Biochemist: Our target is the DUF3887 domain-containing protein from Flavobacterium, and the binder is a minibinder of 89 residues. Here are the two chains.
Target sequence: MKKVLLLWFLLVGFNMAFAQNQMQKNAIENFTIQYNNNDFDKIYESFSPKMQSAYSKKYYFSFFATVKKSRGSLLSVQLVDYSEKAQKSRAQYTGHFEYGSAIIRITMNAQNQIIGIYIKKENLL
Starting binder sequence: NPPPSPSLAGLTPAQRARAAARAPRKARNLALLAAVLALDAEIARLRRRGGSGGNRAEIRRLKRIWSPLAEELIDNPELEDEDDDDDDF

Predicted starting complex, target first:
């Protein structure tokens, strides 16, 4: 009986990890498209309700427009680190923008919502 | 009462400290964005009025002020709705 419970735990664990990894892959793909197309409303719609309530929609729109002005379009990304907790995941990328490289970090919950996004200029090579 | 001013009861000391710091950080971020947008508007205004080259030096000076402010705004961790410590839930 304990062997069946262990197998169940492993199967549930594998399914959760696969789903969280796929969410992160979808999130960076969607962010890249939406950012490059100035679809900042769609980026905002991907945020958790808490993140949406932290600032106005206009704030986030102006923020990403400022990122776009500072860094240009996002040409490619390369995964540097990926980690999970039971209810959230975090992926960190090197983003190759028109005007230089930056670190992109996306934190997501289990509900396929962005709960954190970080775009930090890479000053050291 | 509505969530913008939630009770701090039932939070850990670290959670209470983060909640108390949230309003000053938000005010700072709004001020940073306002400054960045004001610089954008002034640069745009100088470009419209300075069809001559006379405004190029002032535009360059404003861009030198703009860049670190924009980087401070962009590099702001307040674009996270929760800390890495997931002890709220």
């Amino acid at each position: 009986m304990k062997k069946v419970l262990l197998l169940w735990f492993l199967l549930v664990g594998f399914n959760m990890a696969f789903a969280q990894n796929q969410m992160q892959k979808n999130a960076i793909e969607n962010f890249t498209i939406q950012y490059n197309n100035n679809d900042f409303d769609k980026i905002y719609e991907s945020f958790s309700p808490k993140m949406q309530s932290a600032y106005s929609k206009k704030y986030y729109f102006s923020f990403f427009a400022t990122v776009k002005k500072s860094r240009g379009s996002l040409l490619s990304v390369q995964l540097v680190d990926y980690s999970e907790k039971a209810q959230k995941s975090r992926a960190q990328y090197t983003g190759h923008f028109e005007y230089g490289s930056a670190i992109i970090r996306i934190t997501m919950n289990a509900q396929n919502q962005i709960i954190g996004i970080y775009i930090k200029k890479e000053n050291l090579l | 009462n509505p969530p913008p001013s939630p009770s701090l009861a039932g939070l850990t000391p670290a959670q209470r400290a983060r909640a108390a710091a949230r309003a000053p950080r938000k005010a700072r971020n709004l001020a940073l964005l306002a400054a960045v947008l004001a610089l954008d508007a002034e640069i745009a205004r100088l470009r419209r009025r300075g069809g001559s080259g006379g405004n190029r030096a002032e535009i360059r000076r404003l861009k030198r002020i703009w860049s670190p402010l924009a980087e401070e705004l962009i590099d702001n961790p307040e674009l996270e709705d929760e800390d890495d410590d997931d002890d709220d839930f």
How does the starting design sit?

Structural biologist: Keep in mind that structure prediction supplies both the poses and the binding verdicts here; nothing has been measured. In the model, the binder uses helix 2, helix 3 and its acidic C-terminal tail. Leucines L30, L33 and L37 on helix 2 lie along target Y59 and S62. On helix 3, L73 and I74 reach target F63, T66, V67 and I119, while E71 pairs with target R71. After that helix, L79 packs on target Y60, F63 and I117, and D81 meets target K50 and I115. Much of the target's surface here is basic, with greasy patches between the charges.

Biochemist: Take D75P and N76F, neighbors at the end of helix 3. What happens?

Structural biologist: Together they are predicted to impair binding severely, so the starting design remains the best design so far. D75 packs on target K120; P75 only grazes target Y118 and I119. F76 does gain contact with target Y60, F63 and I117, but that isn't enough. One likely factor is that proline offers no polar side chain beside the basic K120.

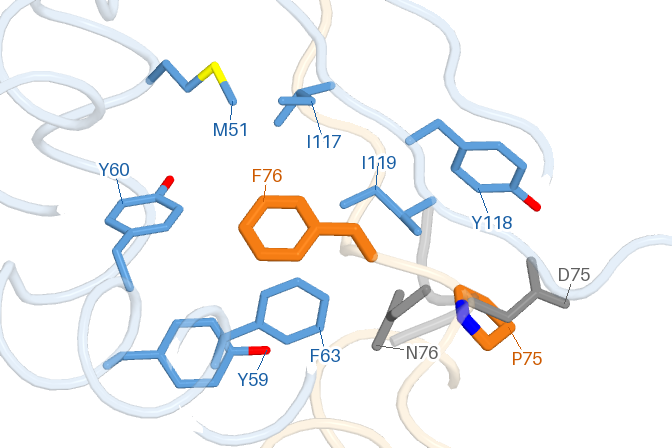
Binder D75P and N76F, old side chains gray and new ones orange, with target M51, Y59, Y60, F63, I117, Y118 and I119 in blue. These views use one predicted model apiece and draw its polar contacts as dashes; the description keeps to bonds found in a majority of the models.

Biochemist: Next, E71Q on helix 3 with E82Y in the tail?

Structural biologist: Predicted to be about neutral, so neither substitution is kept. Q71 loses the salt bridge with target R71 and the hydrogen bond to target S70, keeping only light contact. Y82, where the glutamate had no steady partner, hydrogen-bonds to target R90 and R105 and packs on T107 and I115. The new tyrosine contacts may offset the lost charge pair.

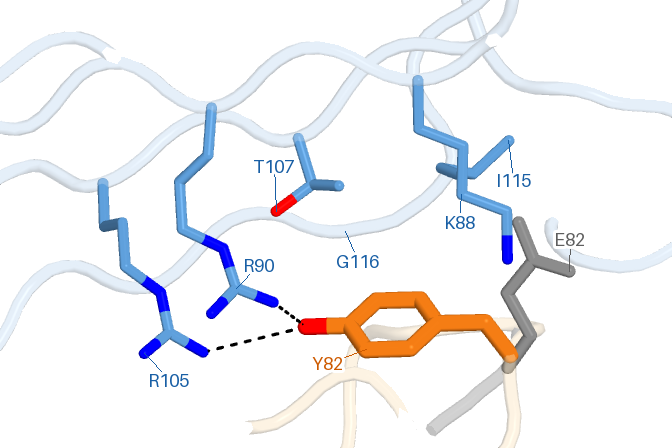
Binder E82Y with target K88, R90, R105, T107, I115 and G116.

Biochemist: What about E71Y, I74P and L79S together?

Structural biologist: This candidate is a far poorer predicted binder, and the starting design stands. The model never settles on a reliable placement, so there are no new contacts to read. What is at stake is clear from the old ones: E71's charge pair with target R71, I74's packing on target T66, V67 and I119, and L79's on Y60, F63 and I117. Small, polar serine probably can't replace leucine there, though the trial can't separate the three.

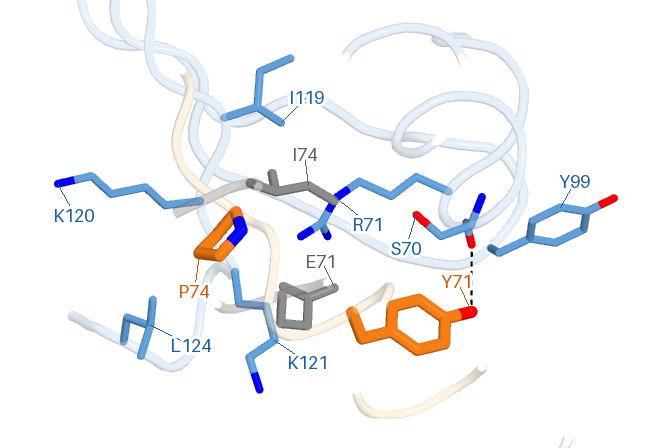
Binder E71Y and I74P with target S70, R71, Y99, I119, K120, K121 and L124.

Biochemist: And L33F on helix 2, D75H on helix 3 and D84E in the tail?

Structural biologist: Predicted affinity decreases sharply; none is carried forward. Yet the local contacts look respectable. F33 keeps target Y59 and S62 and adds F63, H75 still packs on K120, and E84 forms a salt bridge with R90. Elsewhere, L73 loses target F63 and P77 loses Y118. The bulkier phenylalanine may crowd L73 away from F63, but the contacts don't fully explain so large a drop.

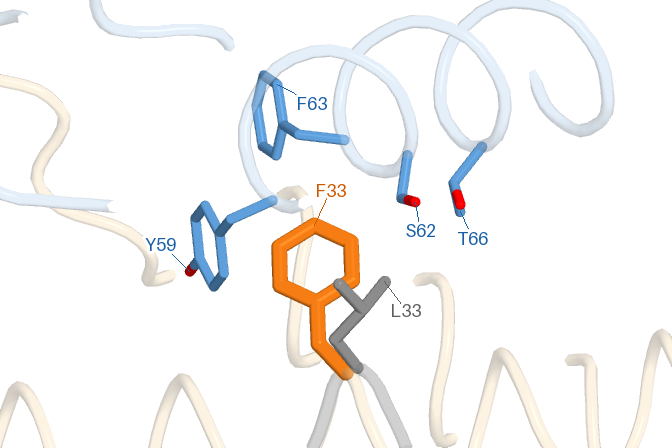
Binder L33F with target Y59, S62, F63 and T66.

Biochemist: Would K26M on helix 2 and E78V in the loop after helix 3 matter?

Structural biologist: Hardly: the pair ranks about level with the best design so far, which is unchanged. K26 hydrogen-bonds to the backbone of target A54 and packs on Y55; M26 gives up the hydrogen bond but packs on both. V78 swaps side-chain packing on target Y55 for a hydrogen bond from its own backbone. Methionine's greasy side chain probably makes up for some of the lost polar contact.

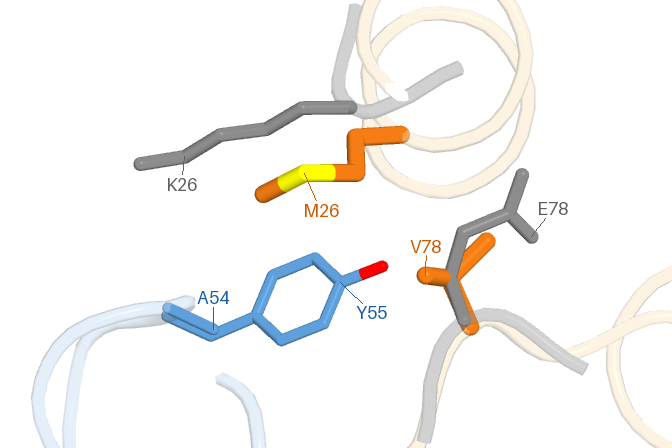
Binder K26M and E78V with target A54 and Y55.

Biochemist: Now D75N with P77S, still on the starting design?

Structural biologist: This candidate is predicted to improve binding, and both substitutions are carried forward. N75 hydrogen-bonds to target R71 and to the backbone of K121, where D75 merely packed on K120. S77 trades target Y118 for F63. Nearby, E78 gains a salt bridge with target K120, while N29 loses its contacts with Y55. Asparagine's neutral, polar side chain seems to suit this spot, though its share of the gain can't be split from serine's.

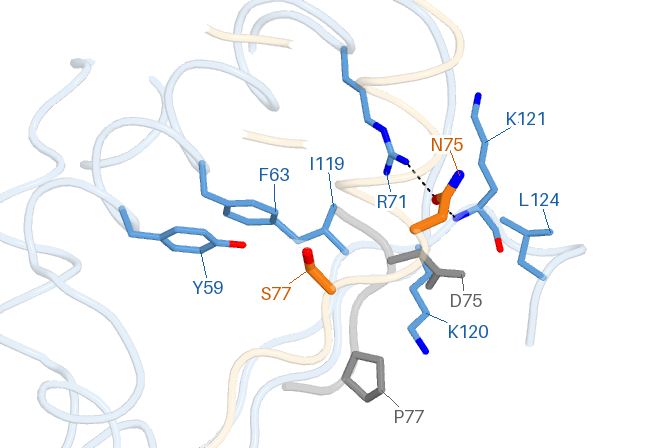
Binder D75N and P77S with target Y59, F63, R71, I119, K120, K121 and L124.

Biochemist: On that new best design so far, how do N29E, N75I and E78D fare?

Structural biologist: They are predicted to be deleterious as a set, so N29, N75 and E78 stay. E29 gains a hydrogen bond to target Y55, and D78 keeps the salt bridge with K120. I75, however, loses the side-chain hydrogen bonds to target R71 and the backbone of K121, leaving one from its own backbone to K120. A greasy side chain can't replace those polar contacts, which may be part of the cost.

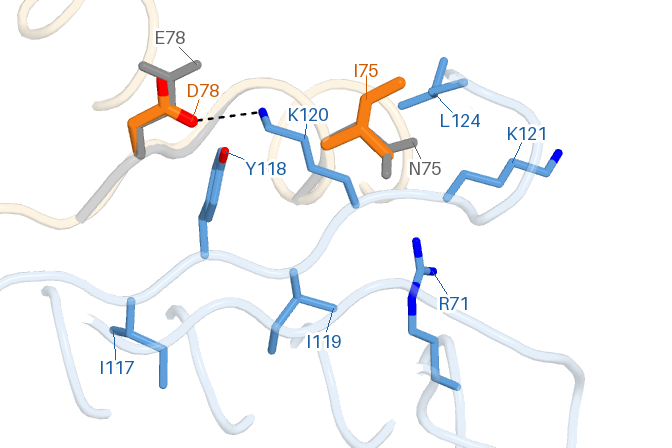
Binder N75I and E78D with target R71, I117, Y118, I119, K120, K121 and L124.

Biochemist: What if I74E and L79K put charges on two greasy positions?

Structural biologist: Binding is predicted to be strongly impaired, and both substitutions are dropped. E74 gains a salt bridge with target R71 but loses T66. K79 loses every steady contact, including those with target Y55, Y60, F63 and I117, and the whole binder shifts. A charged lysine is probably a poor match for that largely hydrophobic pocket, though I74E could contribute too.

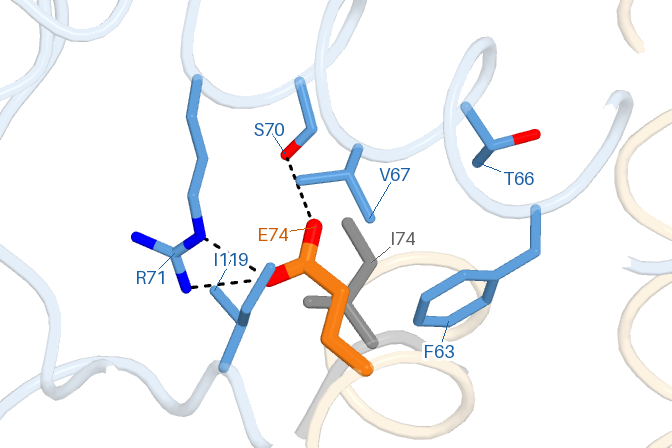
Binder I74E with target F63, T66, V67, S70, R71 and I119.

Biochemist: Then V36I on helix 2, N75D on helix 3 and S77M in the loop?

Structural biologist: That candidate ranks lower, so the best design so far keeps V36, N75 and S77. I36 now packs on target T66, and M77 reaches Y55, Y59 and F63. Against that, D75 loses the hydrogen bonds N75 made to target R71 and the K121 backbone. The lost polar contacts may outweigh the added greasy ones, but the three changes came together.

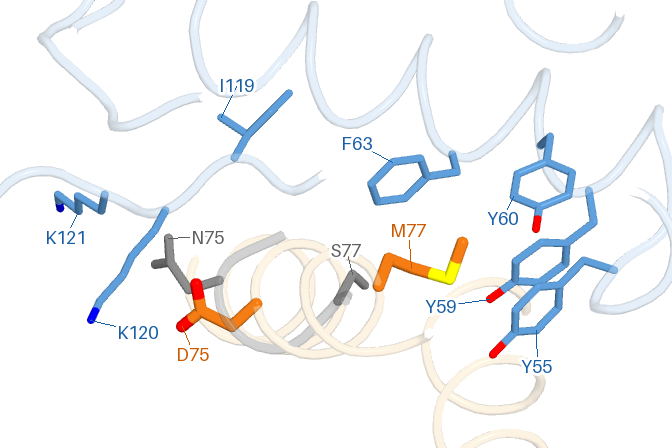
Binder N75D and S77M with target Y55, Y59, Y60, F63, I119, K120 and K121.

Biochemist: Is I74V, a gentle trim, tolerated alongside D83M in the tail?

Structural biologist: The pair is predicted to impair binding and isn't kept. V74 still packs on target T66 and V67, just as I74 does. M83 loses the salt bridge D83 makes with target K50. Valine is smaller than isoleucine and may fill its space less well, but the lost charge pair could also contribute.

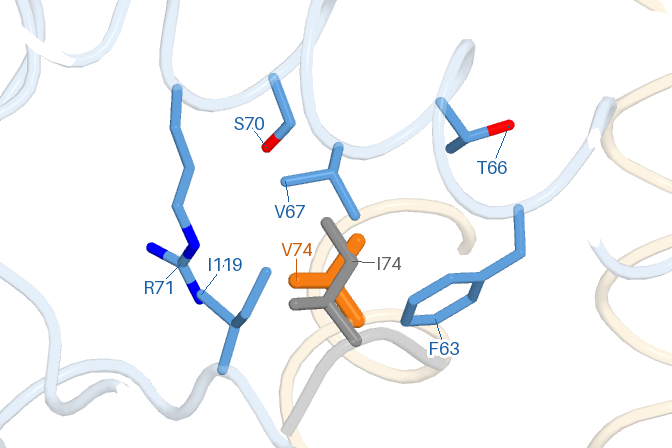
Binder I74V with target F63, T66, V67, S70, R71 and I119.

Biochemist: How about N76T at the end of helix 3, with E82P and D84V in the tail?

Structural biologist: This one ranks higher, and all three substitutions are carried forward, joining D75N and P77S. V84 gives up salt bridges with target K88 and R90 to pack on I115. P82 only brushes target K50, and residue 76 has no steady partner before or after. D81 also gains a hydrogen bond to target S48 and packing on I115. Pairing greasy valine with greasy I115 may help, but no single substitution can claim the gain.

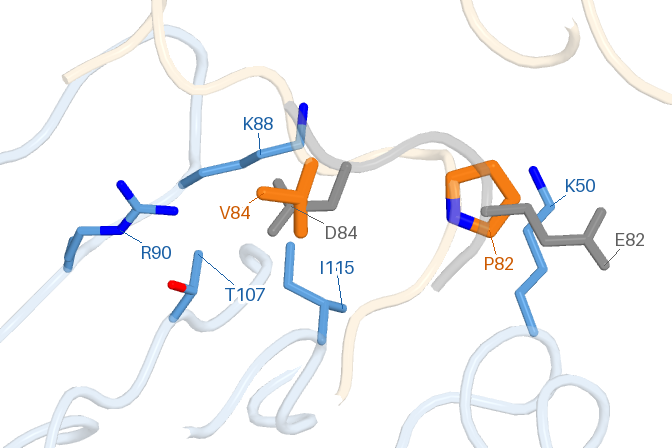
Binder E82P and D84V with target K50, K88, R90, T107 and I115.

Biochemist: On this updated best design so far, what do L33F, L37K and I74V do?

Structural biologist: Predicted affinity decreases, so all three leucine and isoleucine side chains stay. F33 and V74 keep their direct partners, target Y59 and S62 and target T66 and V67, but L73 again loses F63. K37 no longer packs on target S62 and sits near target K58. Like charges repel, so that lysine is a plausible part of the problem.

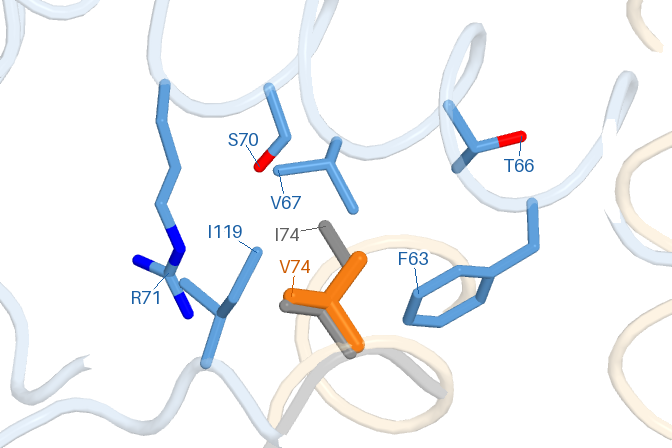
Binder I74V with target F63, T66, V67, S70, R71 and I119.

Biochemist: Could more aromatics help the tail: D83Y, V84W and F89W?

Structural biologist: Together they are predicted to be neutral, and the best design so far is unchanged. Y83 loses the salt bridge with target K50, and W84 swaps I115 for T107. W89 keeps F89's contacts with target K88, S89, R90 and T107, adding K85, E84 and a hydrogen bond to S83. Meanwhile D81 loses S48, M51 and I115. The larger aromatic surface may simply balance those losses.

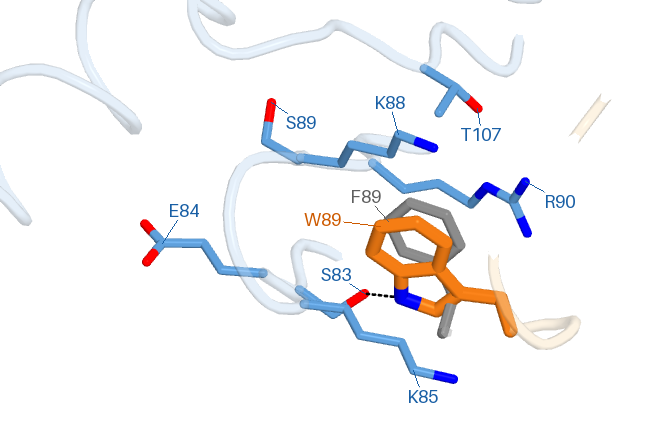
Binder F89W with target S83, E84, K85, K88, S89, R90 and T107.

Biochemist: What of R49E on helix 2, N75D on helix 3 and E78G in the loop?

Structural biologist: It's a poorer predicted binder, and none is kept. Residue 49 has no steady contact either way. D75 forms a salt bridge with target R71 and keeps the hydrogen bond to the K121 backbone, so its contacts alone don't account for the drop. G78 loses the salt bridge with target K120 and most packing on Y118. Glycine has no side chain to replace them, a likely contributor.

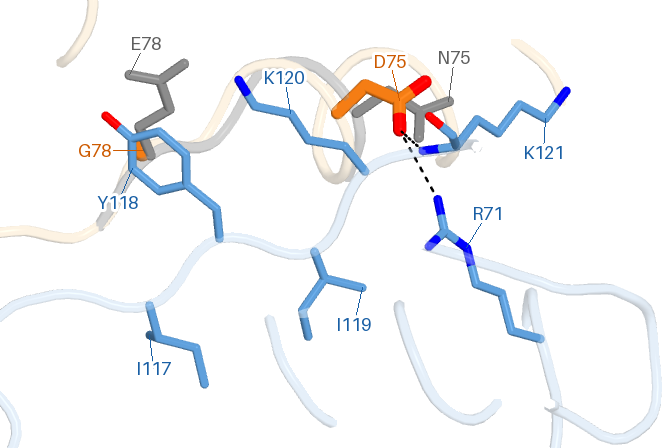
Binder N75D and E78G with target R71, I117, Y118, I119, K120 and K121.

Biochemist: And N29I with L30W on helix 2, plus D86W in the tail?

Structural biologist: Predicted to be strongly deleterious, so all three are rejected. I29 gains packing on target Y59, while W30 keeps Y59 but loses Y55. W86 packs on target R90 and T107 in place of D86's salt bridges with R90 and R105. Losing a negative charge between two arginines probably hurts, though the helix changes may share the blame.

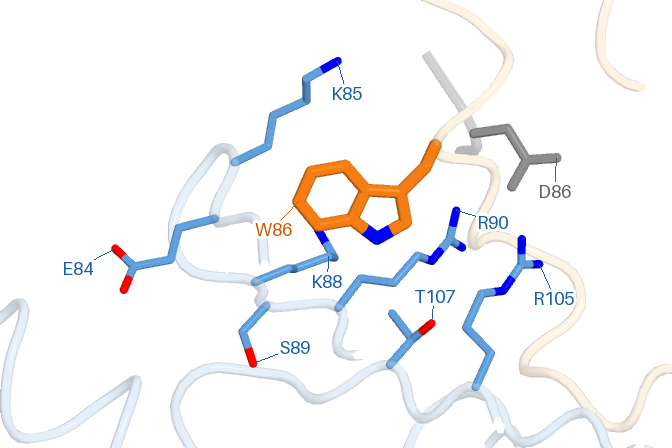
Binder D86W with target E84, K85, K88, S89, R90, R105 and T107.

Biochemist: Then L30R on helix 2 with W66Q on helix 3?

Structural biologist: Little changes in the ranking, and the best design so far keeps L30 and W66. R30 still packs on target Y59 but loses Y55. Q66 only grazes target K69, where W66 packs on both K69 and S70. E71 also loses its hydrogen bond to target S70. The contacts don't show what makes up for these losses; perhaps the long arginine side chain retains enough of the packing.

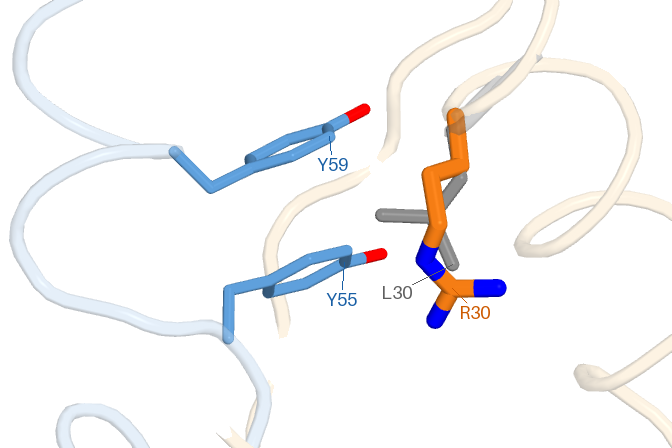
Binder L30R with target Y55 and Y59.

Biochemist: What about V36I on helix 2 with G51P in the loop that follows?

Structural biologist: The pair is predicted to be neutral, so neither is adopted. I36 packs on target T66, which V36 only brushes, and residue 51 touches nothing steadily in either form. Adding a little greasy bulk at position 36 probably changes too little to matter.

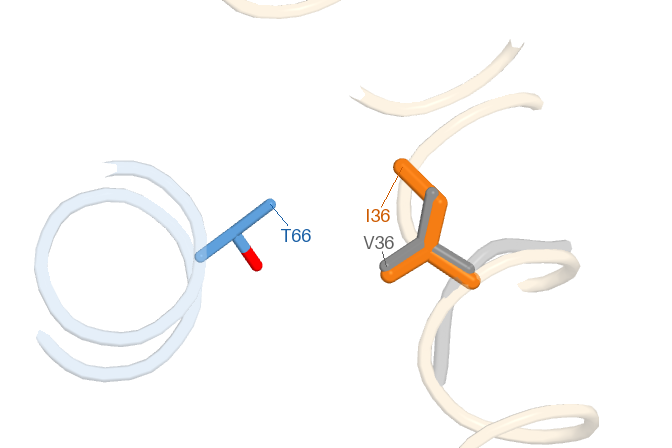
Binder V36I with target T66.

Biochemist: So which design is the best overall?

Structural biologist: The one carrying D75N, N76T, P77S, E82P and D84V, which is a better predicted binder than the start.
Final binder sequence: NPPPSPSLAGLTPAQRARAAARAPRKARNLALLAAVLALDAEIARLRRRGGSGGNRAEIRRLKRIWSPLAEELINTSELEDPDVDDDDF

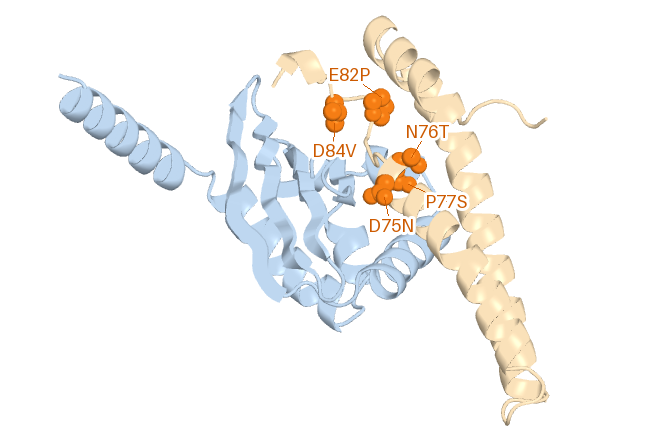
The whole final complex, target pale blue and binder pale orange, with the side chains that differ from the start as orange spheres.

Biochemist: What does this target want from a binder?

Structural biologist: The predictions favor a greasy core framed by well-placed polar and acidic groups. L79 should stay large and hydrophobic: serine and lysine both appear in strongly impaired candidates. I74 also looks best kept, since proline, glutamate and even valine all came with losses. Keep L33 too, as phenylalanine twice accompanied a drop, and avoid a lysine at L37, near target K58.

At position 75, asparagine is favored for reaching target R71 and the K121 backbone; proline, histidine, isoleucine and a return to aspartate all sat in poorer candidates. Acidic E78, D81 and D86 match the target's basic residues, though E78V was tolerated in the starting design. At 84, valine against target I115 is promising.

Positions 26, 30, 36, 66 and 89 look more forgiving, but only for some replacements: L30 took arginine, while tryptophan there came with a steep loss. Most substitutions were tried in groups, so treat these as leads to test singly, not as settled rules.